# Substitutions in a nanobody against a Corynebacterium methyltransferase domain protein

The target was the methylated-DNA-[protein]-cysteine S-methyltransferase DNA binding domain-containing protein from Corynebacterium.

Target sequence: MSDSSDLAQRVLAIVAVIPPGNVSSYGEVAKLAECGARNVGTVMNRHGGNAAWWRVVRANGASHDPVRAEEYWDREGIEHSNGRVAMHKHGMDARDLNELLGDDAMRDE

Starting nanobody sequence: QVQLQESGGGLEQPGGSLRLSCATSGVFVPLIATGWYRQAPGKQRELVATFAVLGRTKYADFVEGRFTISRDNAKNTVYLQMNGLRPEDTAVYYCHARYYDSLEDKTYDYWGQGTQVTVSS

The two are predicted to dock like this:
């Protein structure tokens, strides 16, 4: 296991709890993972194929790959225009994500 | 896939202590929680303690501050320090891990084989 696996696990677990129909930003994920937004970007670039990468966008709603992201956004009912998600409708901040992560981690099923 | 190996169980006297360990291995997956459940004969499996990936913890009410869950990030190992043991703590203790597959939007739960903790009365 690599010396950076803890950061990747934190970032990917945070991204994993973003519900369908919602997004968060690199910055909000970074706040929760206690890293920089560039670190989140690096993790998503290296491991994003195993995660819902279209649910992580820039603060202005832009995706790193808007052409591919738009298909996923449409499937999930995420409003967007000009390659940018309507963040006021679909964006989740670090507090929202932290509550979801705690709820999912502790759900008794 | 994900494999969980418990250790540290055994026989102890009331008021004694045990430290349970759970090592995770296998294919890398982003676990969102790891923790401990227990099951006494004839009873349903119940949560003891859980450790969310970002450090939030939860304990069952019956723990009453006697147990502490912790994680060693370098070893991918979660511990349950059990102090003030009581006869009613006698049970098989199972390591648990939760994985969320965001592509399928599904939660998976993984369980170890269990380690017996016996507290004499």
């Amino acid at each position: 296991m690599s010396d950076s696996s803890d950061l990747a696990q934190r970032v990917l677990a945070i991204v994993a709890v973003i519900p369908p129909g919602n997004v968060s930003s690199y910055g909000e994920v970074a706040k929760l993972a206690e890293c920089g937004a560039r670190n989140v970007g690096t993790v998503m670039n290296r491991h994003g194929g195993n995660a819902a990468w279209w649910r992580v966008v820039r603060a202005n709603g832009a995706s790193h790959d808007p052409v591919r992201a738009e298909e996923y956004w449409d499937r999930e009912g995420i409003e967007h225009s000009n390659g940018r998600v309507a963040m006021h409708k679909h964006g989740m901040d670090a507090r929202d994500l932290n509550e979801l992560l705690g709820d999912d981690a502790m759900r008794d099923e | 896939q994900v494999q969980l190996q418990e250790s540290g169980g055994g026989l102890e006297q009331p008021g004694g202590s045990l430290r349970l360990s759970c090592a995770t291995s296998g294919v890398f997956v982003p676990l969102i929680a790891t923790g401990w459940y227990r099951q006494a004969p004839g009873k349903q499996r119940e949560l003891v303690a859980t450790f969310a990936v970002l450090g939030r913890t939860k304990y069952a009410d019956f723990v009453e501050g006697r147990f502490t869950i912790s994680r060693d990030n370098a070893k991918n190992t979660v511990y349950l320090q059990m102090n003030g043991l009581r006869p009613e703590d006698t049970a098989v203790y199972y390591c648990h891990a939760r994985y969320y597959d965001s592509l399928e939007d599904k939660t998976y739960d993984y369980w170890g084989q269990g380690t017996q903790v016996t507290v004499s009365s």

All structures and binding effects described here were predicted by computation, and none was measured.

1. The first candidate changed T to S at position 50 of the nanobody (numbered sequentially along the chain), in CDR2, and was disfavored by the calculation. Serine kept the hydroxyl and gave up a methyl group. Neither version could be placed reliably on the target, so no contact explained the difference, and the starting design remained the parent sequence.

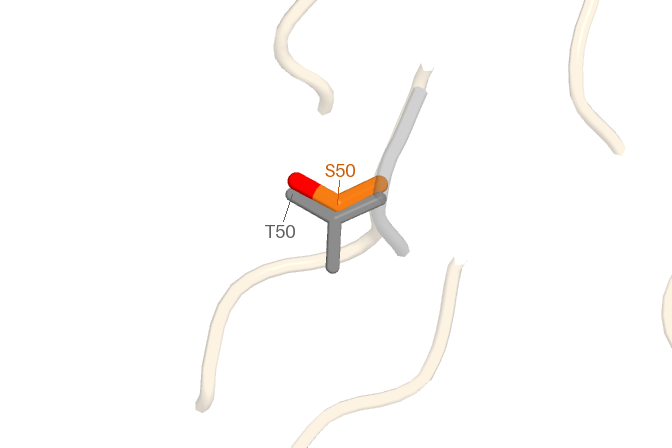
T to S at position 50, with the old binder laid onto the new pose, the old side chain gray, the new one orange and no target residue (blue in close-ups) near enough to draw. Only one of the repeated predictions is pictured each time, with dashes for its possible hydrogen bonds; the text counts only contacts that most of the models share.

2. Substituting L to D at position 54, in CDR2, was predicted to impair binding. A hydrophobic side chain became a short, charged one that is costly to bury, but without a dependable pose for either sequence its surroundings were unknown.

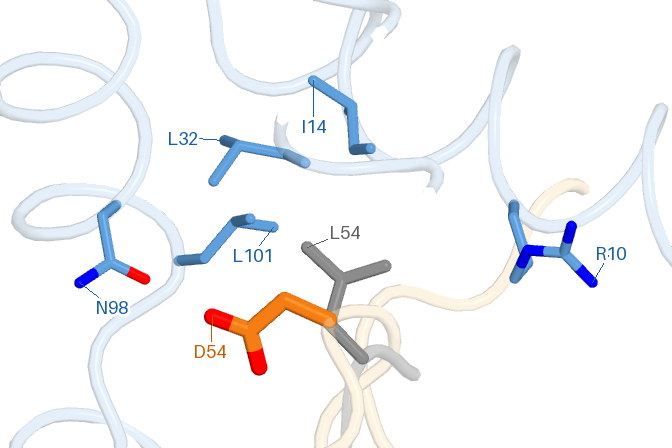
L to D at position 54, with target R10, I14, L32, N98 and L101.

3. Two CDR3 substitutions, Y to W at position 100 and S to G at position 102, together came out behind in the prediction. One enlarged an aromatic ring and the other gave the backbone more freedom. The binding mode stayed uncertain, and their effects could not be separated.

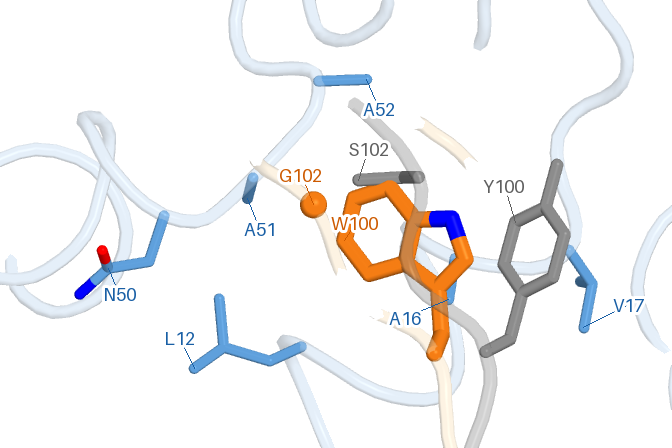
Y to W at position 100 and S to G at position 102, with target L12, A16, V17, N50, A51 and A52.

4. This candidate combined P to A at position 30, in CDR1, with V to L at position 53, in CDR2, and was inferior by the score. Losing the proline may have loosened CDR1, although there was no trustworthy interface against which to check that idea.

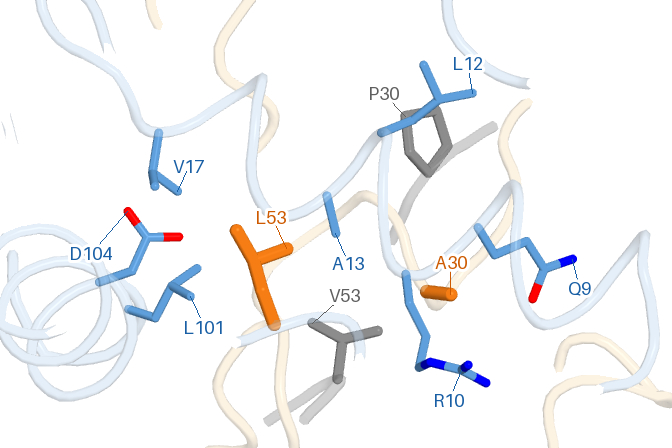
P to A at position 30 and V to L at position 53, with target residues including Q9, R10, L12, A13 and L101.

5. I to M at position 32, in CDR1, paired with T to L at position 50, in CDR2, was predicted to destabilize the complex. Both replaced a beta-branched residue with a longer nonpolar one. The nanobody again had no settled orientation, leaving the cause open.

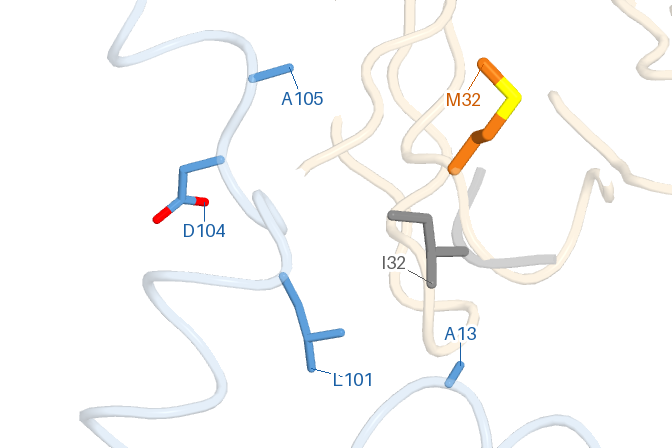
I to M at position 32, with target A13, L101, D104 and A105.

6. In CDR3, R to W at position 98 and L to Y at position 103 were jointly disfavored by the calculation. The loop lost a positive charge and gained two bulky rings, but the model was too uncertain to show which mattered.

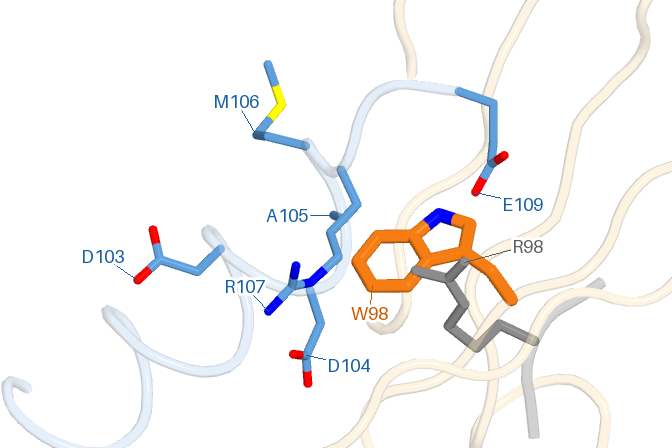
R to W at position 98, with target D103, D104, A105, M106, R107 and E109.

7. With L to S at position 31, in CDR1, the candidate came out behind in the prediction. A small hydroxyl-bearing residue replaced a greasy one, and no reliable contacts were available to account for the result.

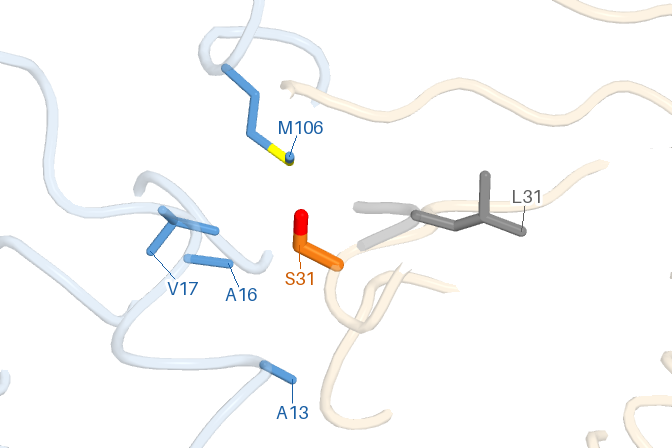
L to S at position 31, with the old binder laid onto the new pose and target A13, A16, V17 and M106 drawn.

8. Changing K to E at position 58, at the end of CDR2, was predicted to impair binding. An added negative charge might suit this acidic target poorly, though with the pose unresolved that inference rested on sequence alone.

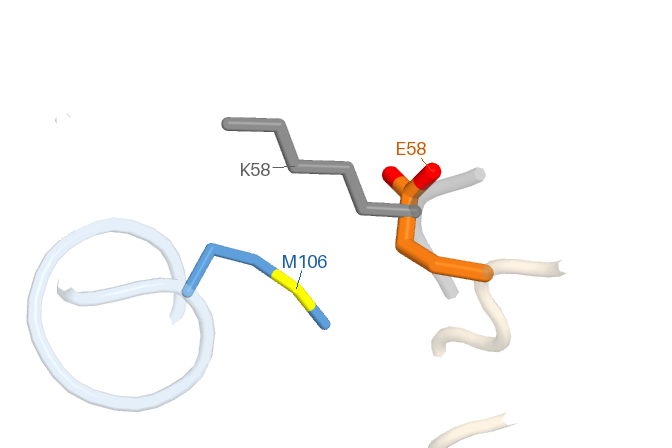
K to E at position 58, with target M106.

9. The substitution of R to P at position 98 was inferior by the score. Proline removed both the charge and a backbone hydrogen-bond donor at the base of CDR3. Placement on the target remained doubtful, so contacts offered no explanation, and the starting design was still the parent sequence.

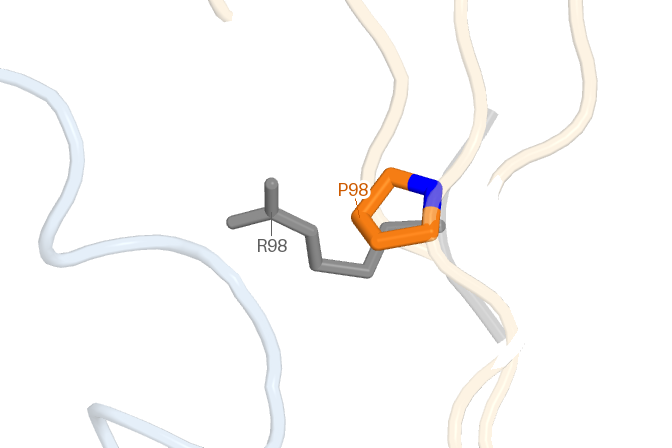
R to P at position 98, with the old binder laid onto the new pose and no target residue near enough to draw.

10. R to K at position 98 and D to S at position 109, at opposite ends of CDR3, were together predicted to stabilize the complex greatly. Unlike the parent sequence, this candidate adopted a well-defined pose. Its K98 hydrogen-bonded to the backbone of target D104, A105 and R107, lay against target A105 and E109, and formed a salt bridge with that glutamate. An ammonium group is well suited to the carbonyls left exposed where a helix ends. Binder S109 only grazed target E109, but removing the aspartate may have relieved repulsion or freed K98 to pair with the target. Neither substitution was tested alone, and both were carried forward.

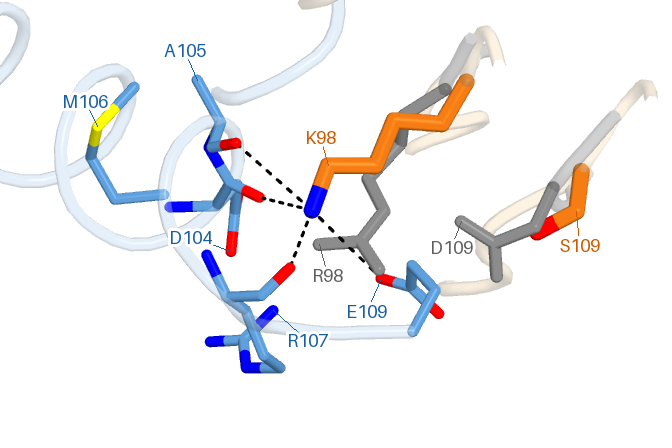
R to K at position 98 and D to S at position 109, with target D104, A105, M106, R107 and E109.

11. L to H at position 54, in CDR2, was strongly disfavored by the calculation. In the parent sequence, the leucine nestled among target R10, I14, L32 and L101, a largely hydrophobic patch. With histidine, the nanobody no longer had a reliable pose. A polar, flat ring probably fitted this aliphatic surface poorly, a reading also compatible with the earlier result for aspartate.

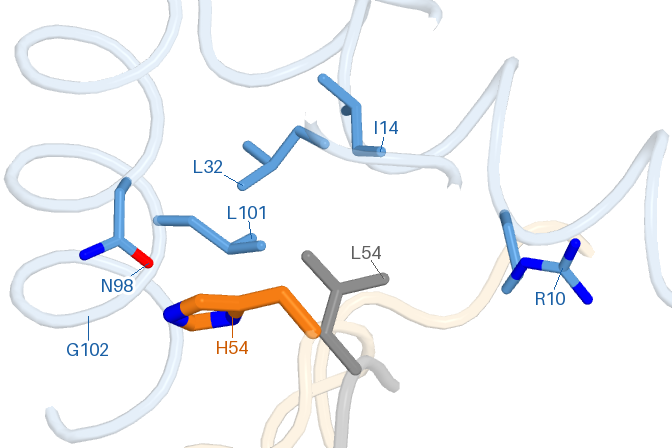
L to H at position 54, with target R10, I14, L32, N98, L101 and G102.

12. R to S at position 56, also in CDR2, came out ahead in the prediction. The arginine had made only glancing contact with target G102 and M106, and serine just brushed M106. No new interaction explained the gain. Possibly a long, flexible side chain at the rim had cost more to accommodate than it returned. S56 joined the parent sequence.

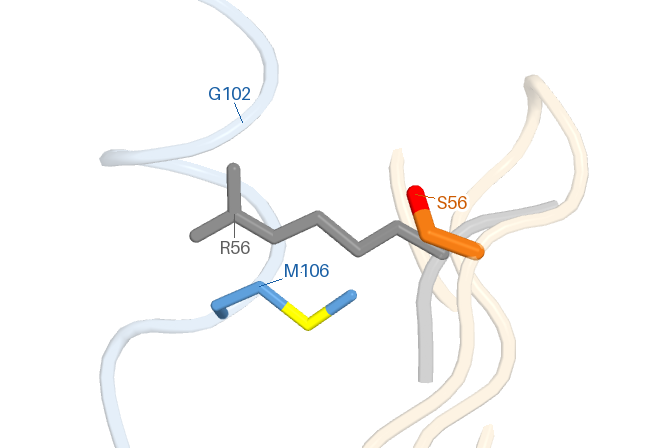
R to S at position 56, with target G102 and M106.

13. L to H at position 31, in CDR1, together with V to W at position 53, in CDR2, was predicted to impair binding severely. Binder L31 had only skimmed target Q9 and A13, whereas V53 had sat against target Q9, R10, A13 and L101. The candidate could not be placed with confidence. Tryptophan may have been too large for the valine's site, but the histidine could also have contributed.

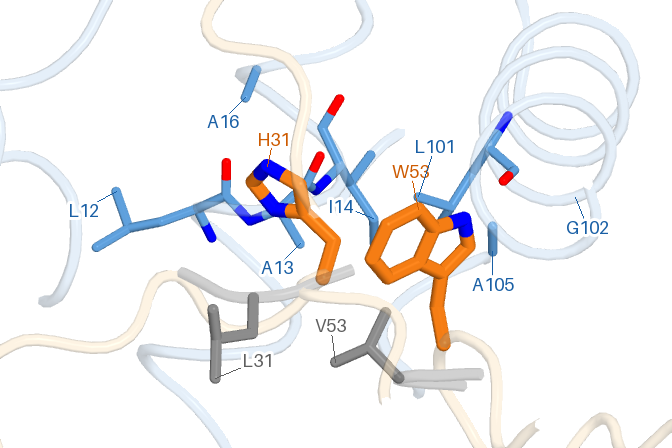
L to H at position 31 and V to W at position 53, laid onto the earlier pose, with target residues including L12, A13, I14 and L101.

14. The candidate with F to Y at position 28, in CDR1, was far inferior by the score. The phenylalanine had rested on target A8, Q9, L12 and H47, and adding a single hydroxyl was enough to leave the pose undefined. The site may have lacked either room for that oxygen or a partner to replace its hydrogen bonds to water.

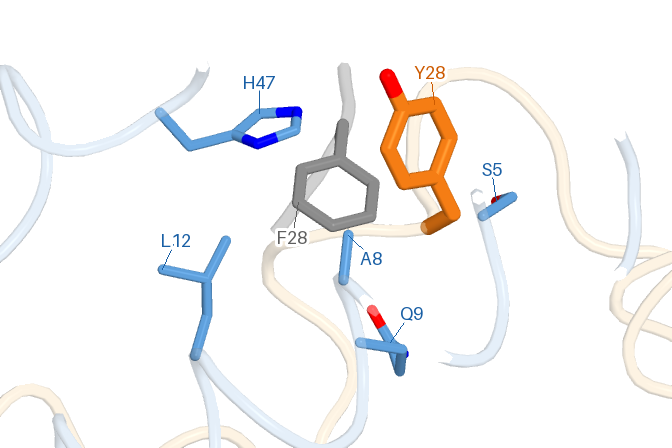
F to Y at position 28, laid onto the earlier pose, with target S5, A8, Q9, L12 and H47.

15. Y to K at position 100, in CDR3, was predicted to improve binding. Tyrosine had leaned on target A16 and V17. Lysine kept the A16 contact, gave up V17 and formed a salt bridge with target D104, so its methylenes and charged tip apparently suited a spot where nonpolar surface bordered an acid. Elsewhere, binder T50 gained contact with target M106, while K98 lost its packing against target A105. Binder S102 traded a hydrogen bond to the backbone of target A16 for one to that of A52, and now bonded to target R55 through its own backbone instead of its side chain. These shifts may have shared in the gain, and K100 was carried forward.

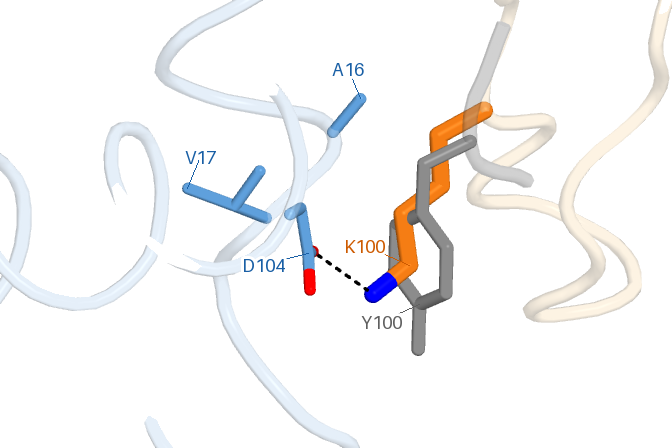
Y to K at position 100, with target A16, V17 and D104.

16. D to S at position 105, in CDR3, came out about level in the prediction. The aspartate had touched target P20 and formed a salt bridge with target R55. Serine kept only the P20 contact, while binder K100 gained packing against target D104. Either the bridge was worth little, as is common for ion pairs exposed to water, or the new contact offset its loss. The parent sequence kept D105.

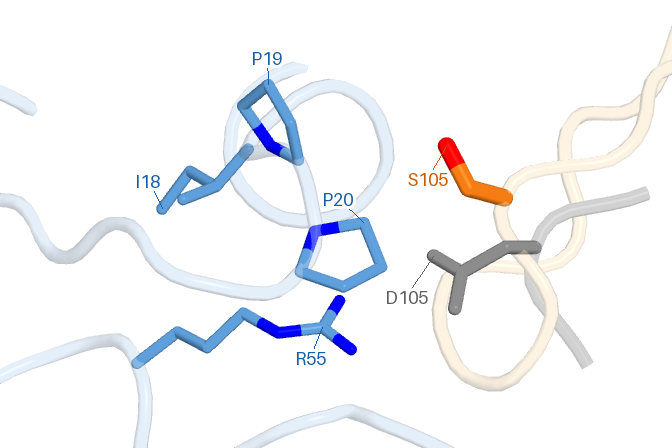
D to S at position 105, with target I18, P19, P20 and R55.

17. A to P at position 33, in CDR1, combined with S to D at position 102, in CDR3, was predicted to destabilize the complex greatly. Binder A33 had lain against target A105, and S102 had contacted target A16 while hydrogen-bonding to target A52 and R55. No dependable pose survived. Proline may have distorted the end of CDR1, or aspartate may have forced a charge into a site suited to a small neutral residue, but the two effects could not be told apart.

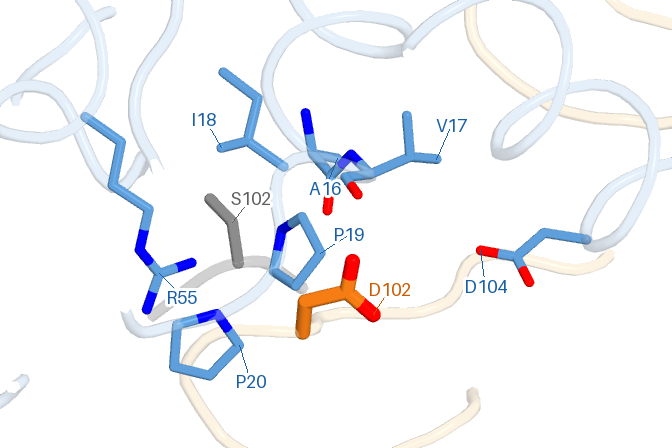
S to D at position 102, laid onto the earlier pose, with target residues including A16, V17, R55 and D104.

18. I to Y at position 32, in CDR1, and L to Y at position 54, in CDR2, together came out far behind in the prediction. Binder I32 had fitted against target A13, L101, D104 and A105, and L54 against target R10, I14, L32 and L101. With two tyrosines, the binding mode became uncertain. Larger rings with polar tips plausibly crowded the surface around target L101, though neither could be blamed individually.

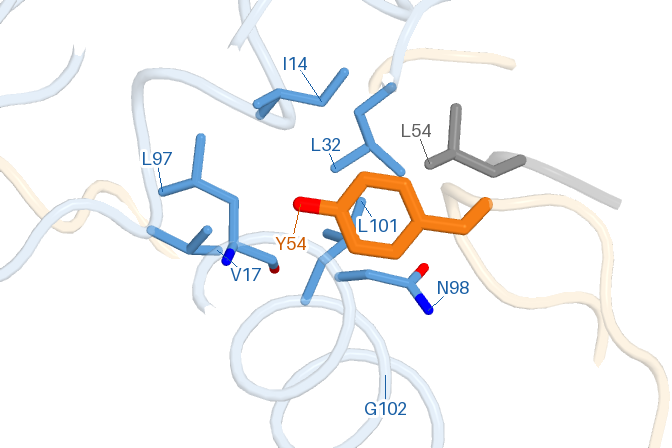
L to Y at position 54, laid onto the earlier pose, with target residues including I14, V17, L32 and L101.

The best design overall was candidate 15, which carried R to S at position 56, R to K at position 98, Y to K at position 100 and D to S at position 109. It had a confidently modelled interface and was strongly favored over the starting nanobody by the calculation.

Final sequence: QVQLQESGGGLEQPGGSLRLSCATSGVFVPLIATGWYRQAPGKQRELVATFAVLGSTKYADFVEGRFTISRDNAKNTVYLQMNGLRPEDTAVYYCHAKYKDSLEDKTYSYWGQGTQVTVSS

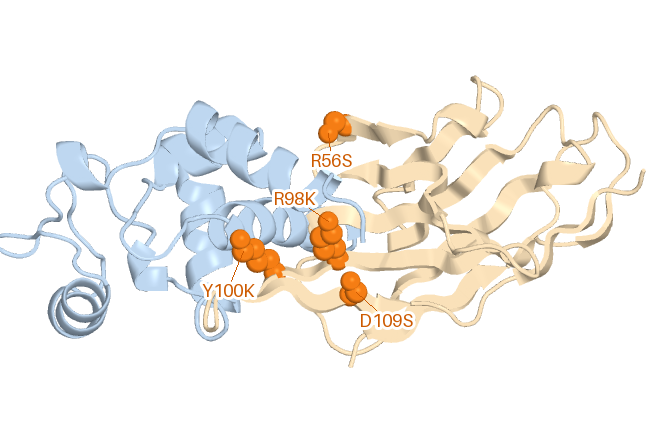
The whole final complex, with the target pale blue, the binder pale orange and the side chains that differ from the start as orange spheres.

Taken together, the predictions favored a binder that covered the target's helices with closely fitting nonpolar side chains. Binder F28 and P30 lay against target L12, while I32, V53 and L54 gathered around target L101 and the neighboring A13 and I14. Binder A33 and T50 extended this surface to target A105 and M106, and the CDR1 backbone at V29 and L31 hydrogen-bonded to target Q9.

Around that core, the predictions favored positive charge facing the target's acidic C-terminal stretch. Binder K98 paired with target E109 and the nearby backbone, K100 with target D104, and K58 with target D108. From the framework, Y37 also engaged target E109, and R71 paired with target D6 near the other terminus. Small neutral serines suited binder positions 56 and 109, the latter judged only alongside K98. Further along CDR3 from K100, S102 supplied hydrogen bonds and L103 met target N50, A51 and W54, whereas the charge at binder position 105 appeared dispensable.

The clearest things to avoid, by these predictions, were a hydroxyl on the ring at binder position 28 and a polar residue at 54. Glutamate at 58 and proline at 98 were also disfavored, though before any pose was established. Large aromatics at 32 and 53, proline at 33 and aspartate at 102 were suspect on weaker evidence, since each was tried only with a second substitution.